The target is a bacterial (2Fe-2S) ferredoxin domain-containing protein, possibly represented here by a single domain. The site spans helix, strand and loop, and combines a hydrophobic patch with exposed backbone and several charged side chains.

Target sequence: MKPRIKICMGSSCFRRGNRKNLEFIETYLEEHGFVAEVELVGSRCEEQCRKGPNLEINGQMYHEVSQEILAGLLDQVVGRDSGE

Starting minibinder, 69 residues: SNHNWFANMNERVQREVIETFITWAEGEGLSFTDRTIDRFIRFLSRYFDLSRRDIRRIRRVLRRFVRRQ

Predicted complex (target, then binder):
């Protein structure tokens, strides 16, 4: 069962940080060899733009996604234990 | 799904497509030209499952915008 990441690509979310988040995700998946193992798709989240940048992972919505939070989320998506 | 967002190209959707194009193109340092439209559509195609009809409608909206600049 393949994990799915839906990233909001609306103009508001892109301005709030999802342009850089998208680059981070692509770099992370490529560097860890997970490009074929994770489905990365775009979305538009009109009603939640004020809480952006928004990201959905396997049906769970995340708001105000910073790169600091994003690294931890991606580690869990690919099944990596970050340890202590 | 992603396909549904482009299936009804009403005025609101058209406006958001234009705004997204502007935001993306400015972030890339690109001017508003037909070549930039084609690059934007290729960029979108990486993340959305766009039909040929979706692409034609997006291109038409953006070309109309660009020609009025």
């Amino acid at each position: 069962m393949k994990p799915r990441i839906k990233i909001c690509m609306g103009s508001s979310c892109f301005r709030r940080g999802n342009r850089k988040n998208l680059e981070f995700i692509e770099t992370y998946l490529e560097e860890h060899g997970f490009v074929a193992e994770v489905e990365l798709v775009g979305s538009r989240c009109e009603e939640q733009c004020r809480k952006g940048p928004n990201l959905e992972i396997n049906g769970q919505m995340y708001h105000e996604v910073s790169q600091e939070i994003l690294a931890g989320l991606l580690d869990q998506v690919v099944g990596r234990d970050s340890g202590e | 799904s992603n396909h549904n967002w482009f299936a009804n190209m009403n005025e609101r959707v058209q406006r958001e497509v234009i705004e997204t194009f502007i935001t993306w193109a400015e972030g890339e340092g690109l001017s508003f030209t037909d070549r930039t439209i084609d690059r934007f559509i290729r960029f979108l195609s990486r993340y959305f499952d766009l039909s040929r009809r979706d692409i034609r409608r997006i291109r038409r909206v953006l070309r109309r915008f660009v020609r009025r600049q």

All structures and binding outcomes here are computed predictions, not laboratory measurements.

Initially, binder F43, Y47 and F48, in helix 2 and the following loop, gather around target M9. Binder Y47 also hydrogen-bonds to target E26 and, backbone to backbone, to target G42, while helix 1 supplies mostly polar contacts. Residues below belong to the binder unless assigned to the target.

With N2V/T23Q/Y47E/F48M, predicted binding worsens sharply. The variant cannot be placed reliably, so its contacts are unknown. Y47E puts a charge where a ring lay against target M9, L22 and L40, a plausible cause, although the other mutations also alter contacting residues.

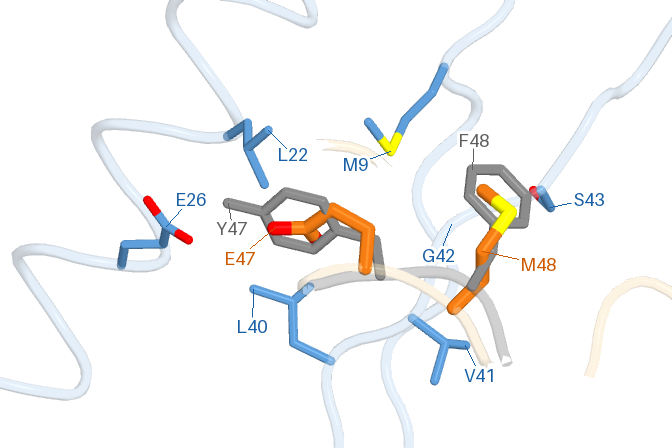
Y47E/F48M overlaid on the earlier pose near target M9, L22 and G42, with old side chains gray, new ones orange and target residues blue. Here and below, any dashes link polar atoms that lie close in one sampled model; the text goes by what most predictions agree on, which may be fewer bonds.

If N4H/W5M/V13I/T20I is made, binding is likely to be better, and this variant becomes the baseline. I20 rests on target G10 and S11, which threonine only grazed, while M5 retains contact with target R44 and I13 brushes it. Added nonpolar contact may outweigh the hydrogen bond lost between N2 and target G42, but no mutation is isolated.

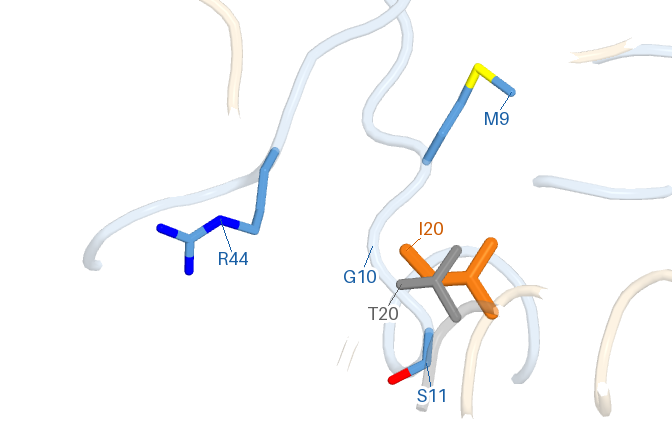
T20I beside target G10 and S11.

The predicted outcome for E16S/I20L/E28H/R46M, relative to the baseline, is a large loss. No dependable complex emerges. The mutations remove the charges that paired E16 with target R44 and R46 with target E26, suggesting that one or both salt bridges matter.

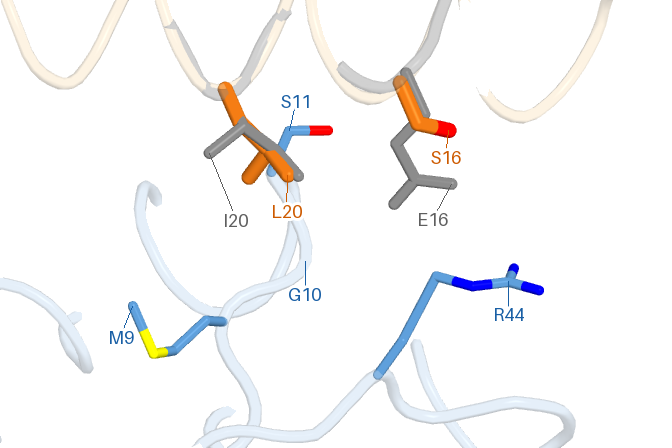
I20L/E16S overlaid on the earlier pose near target G10, S11 and R44.

Computed against the baseline, G27Q/L44I/F48N is about flat for binding and is not kept. N48 loses the ring's close fit to target M9, G42 and S43, but M5 now meets those residues, and Q27 hydrogen-bonds to the backbone of target F14. These gains may offset the loss.

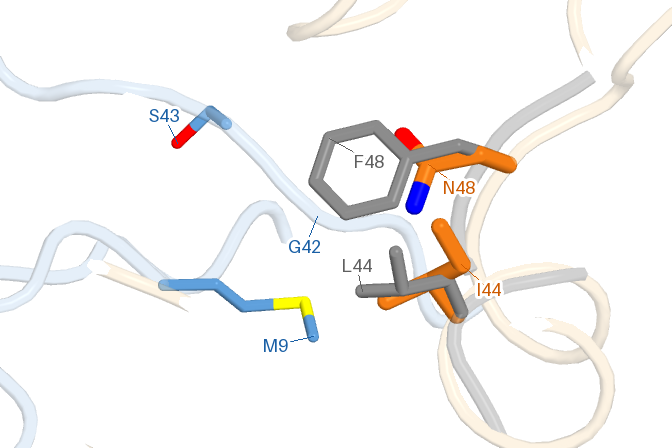
F48N/L44I beside target M9, G42 and S43.

The F32Y variant is predicted to bind much as before, so the baseline stands. Neither ring makes lasting contact with the target from this loop position.

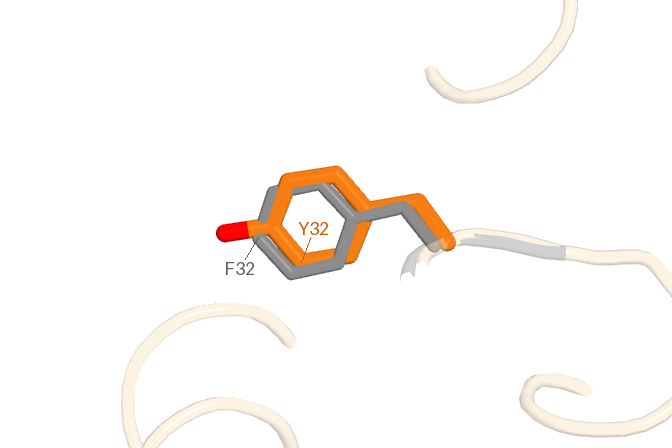
F32Y, with no target residue close enough to draw.

With E16R/F43Q/Y47E/F48R, modelled binding deteriorates severely, and no trustworthy arrangement is found. The aromatics around target M9 all become polar or charged, and R16 would face the like charge of target R44. Either effect could contribute.

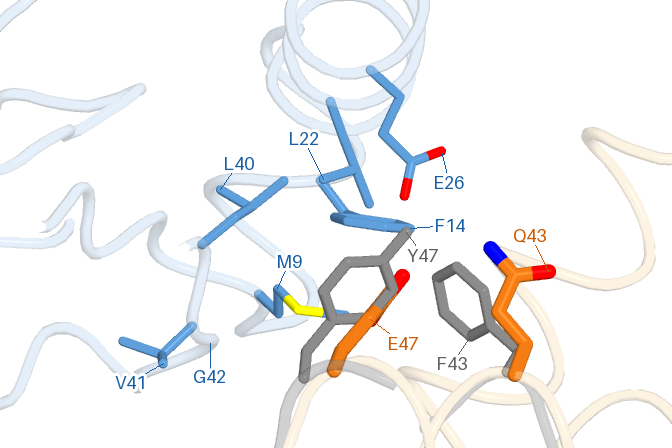
Y47E/F43Q overlaid on the earlier pose near target M9, F14, L22 and E26.

If E19V/I20E/L44I/F48L is made, binding is likely to be far poorer. The binder's placement becomes uncertain. Burying a carboxylate where I20 met target G10 and S11 may be costly, as may losing the ring at position 48.

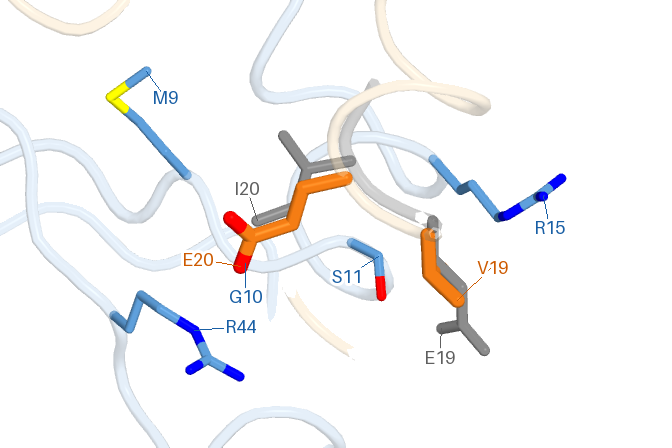
I20E/E19V near target G10, S11 and R15.

The expected outcome for E11P/I13V/R67A/R68A is a wash, leaving the baseline in place. Of these positions only 13 reached the target, and then lightly at R44, which probably explains the tolerance.

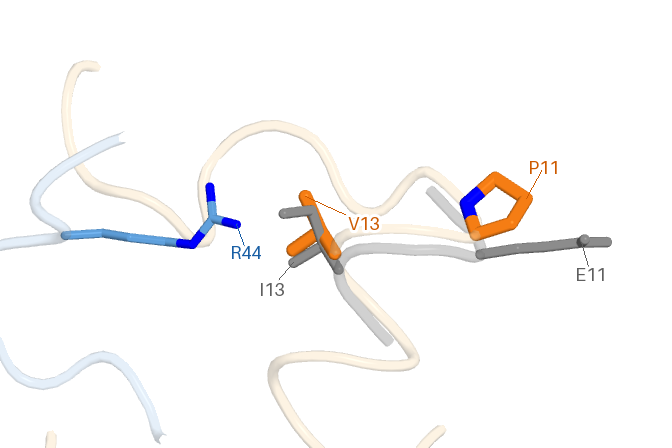
I13V/E11P with target R44.

Set against the baseline, M5Y/I13E/R68A computes as roughly neutral and is not adopted. Y5 lies against target R44 and adds a hydrogen bond through its own backbone, while E13 finds no steady partner despite its complementary charge.

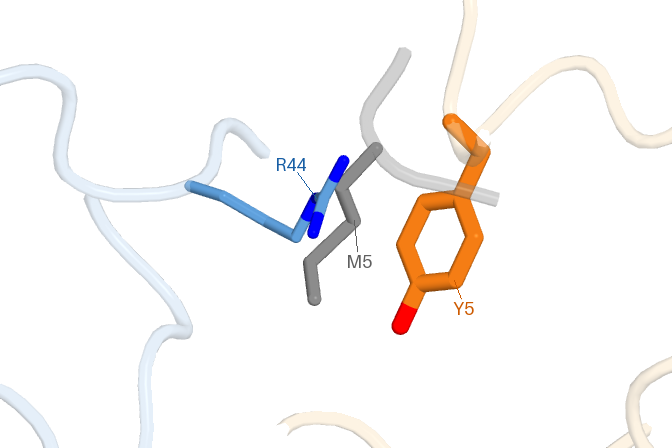
M5Y beside target R44.

For T23W, the modelled interface binds about equally well, and threonine stays. The indole trades contact with target F14 for target R15, and the backbone at positions 23 and 24 hydrogen-bonds to target R19. These additions bring no evident benefit.

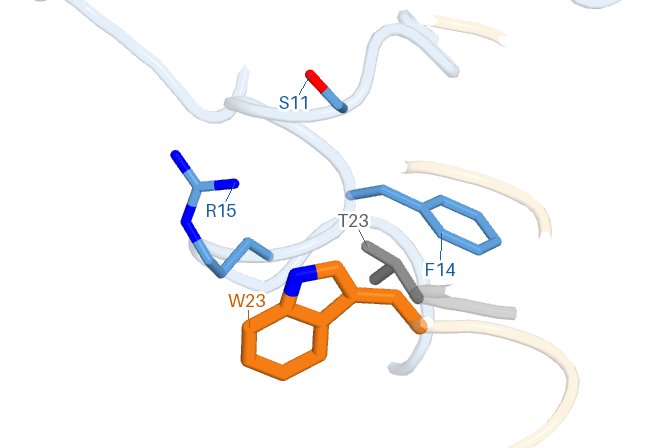
T23W near target S11, F14 and R15.

Predicted binding with M5Q improves, giving a new baseline. Where methionine simply leaned on target R44, glutamine forms hydrogen bonds involving the backbones of both residues. N2 also regains its bond to target G42, and F6 meets target R44. Better anchoring of this loop appears to outweigh I20 lifting from target G10 and S11.

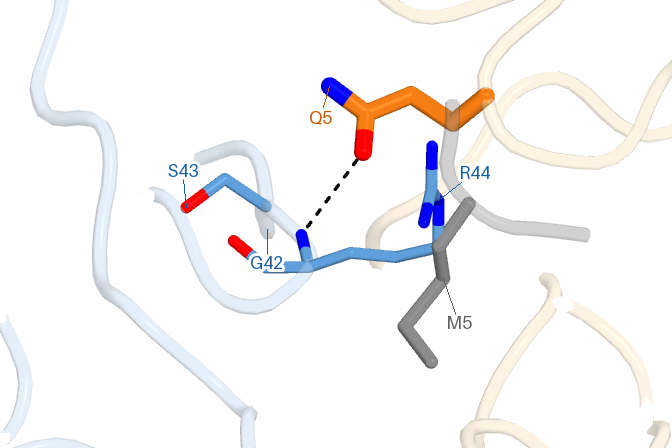
M5Q beside target G42, S43 and R44.

If Q5A/I13V/E16P is introduced, binding is expected to be much poorer. Positions 5 and 16 still touch target R44 but lose their hydrogen bonds and salt bridge to it, and the shorter V13 scarcely reaches it. Proline may also distort helix 1.

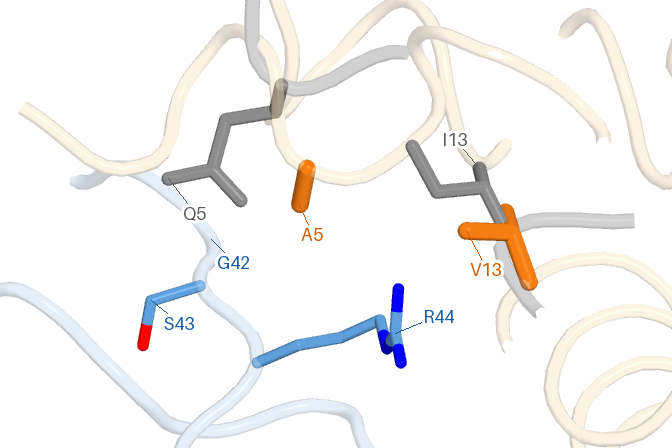
Q5A/I13V near target G42, S43 and R44.

The computed outcome for I13Y, compared with the baseline, is a loss. Tyrosine contacts target R44 as isoleucine did, but F6 no longer does, so the larger ring may crowd the neighboring binder loop.

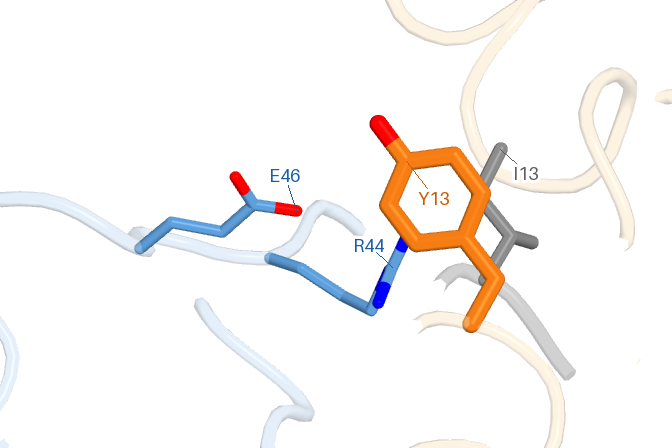
I13Y near target R44 and E46.

Computed on the present baseline, F32Y is essentially flat for binding and is set aside. Position 32 still lies away from the interface, although elsewhere I20 returns to target G10.

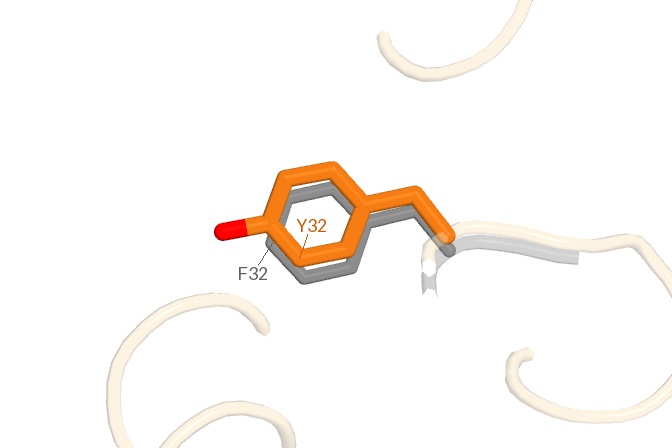
F32Y, with no target residue within drawing range.

The R12K/E19D/G27A/F43R variant is predicted to bind worse. F43 nestled among target M9, F14 and L22, whereas arginine only skims the leucine. Losing this hydrophobic cover probably outweighs relieving the repulsion between R12 and target R44, and the new contact of A27 with target R19.

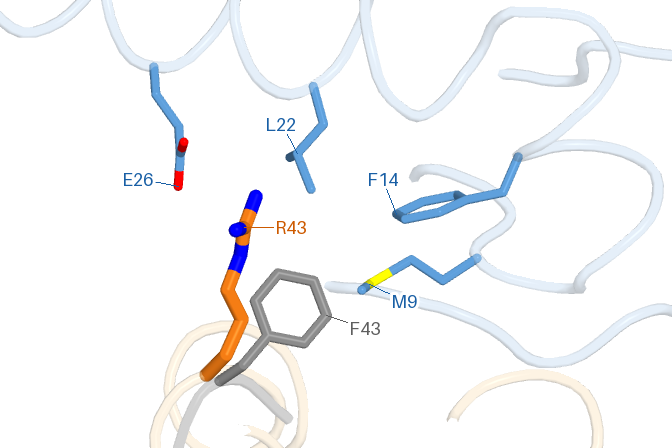
F43R near target M9, F14 and L22.

With E28Q/F43Y/F48H, predicted binding falls steeply, leaving no reliable model of the contacts. E28Q removes the charge paired with target R19, and both rings beside target M9 become more polar. Aromatic character alone may therefore be insufficient, though the effects cannot be separated.

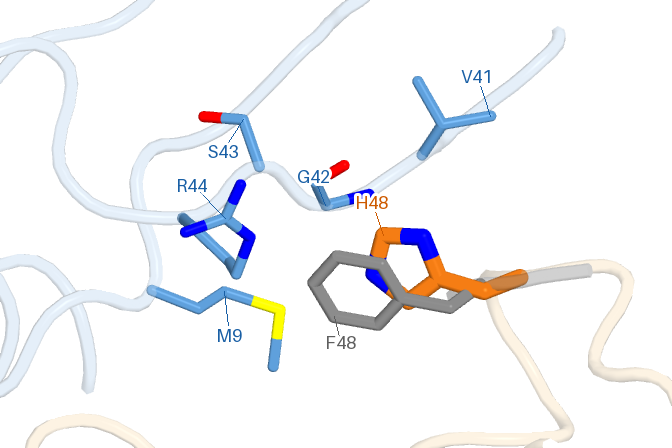
F48H overlaid on the earlier pose near target M9, G42 and S43.

If Q5M/F32Y/D49P is made, binding is likely to be better, and all three mutations are carried forward. M5 exchanges hydrogen bonds with target R44 for packing, while E16 and E19 gain hydrogen bonds to target S11. Neither Y32 nor P49 steadily touches the target. Since glutamine earlier outperformed methionine and F32Y alone was neutral, P49 may help by stiffening the loop after F48, but it is not tested alone.

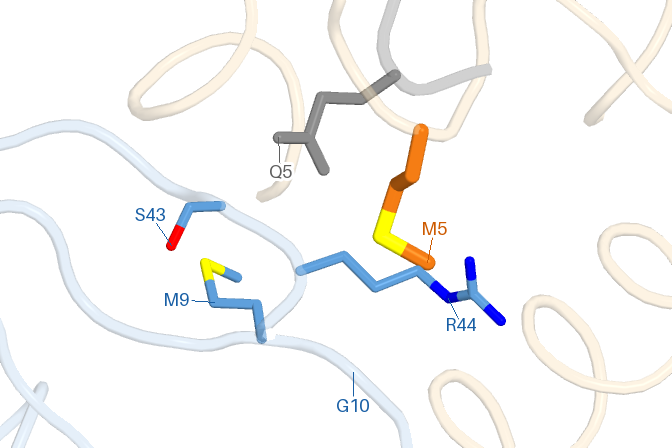
Q5M, with the old binder overlaid on the new pose, near target M9, S43 and R44.

The predicted outcome for E19H against this baseline is a loss. Glutamate both lay against target S11 and hydrogen-bonded to it, while histidine makes only glancing contact. A new bond from E16 to that serine apparently fails to compensate.

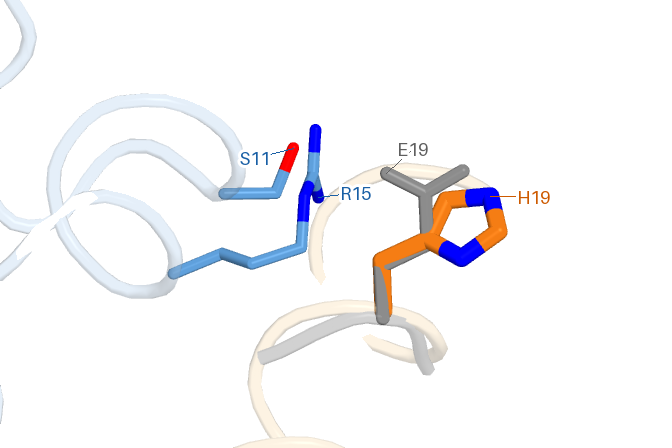
E19H near target S11 and R15.

The best design overall carries N4H/W5M/V13I/T20I/F32Y/D49P. Its interface is modelled with confidence, and it is predicted to bind far better than the start.

Final sequence: SNHHMFANMNERIQREVIEIFITWAEGEGLSYTDRTIDRFIRFLSRYFPLSRRDIRRIRRVLRRFVRRQ

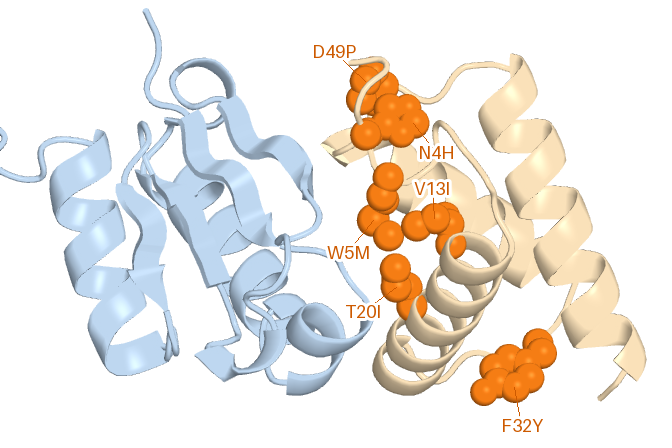
The final complex, with the target pale blue, the binder pale orange and side chains that differ from the start as orange spheres.

The predictions favor a binder that covers target M9, F14 and L22 with a hydrophobic cluster of F43, Y47 and F48, the tyrosine also bonding to target E26 and G42. Along helix 1 they favor isoleucine at 13 and 20, and glutamate at 16 and 19 to engage target R44 and S11. On helix 2, R46 complements target E26. Position 5 accepts several side chains against target R44, with glutamine ahead of methionine in the only direct comparison. The changes to avoid are a bulky ring at 13, histidine at 19 and, on evidence from combined mutations only, loss of the acid at 16 or a charge at 20 or within the aromatic cluster.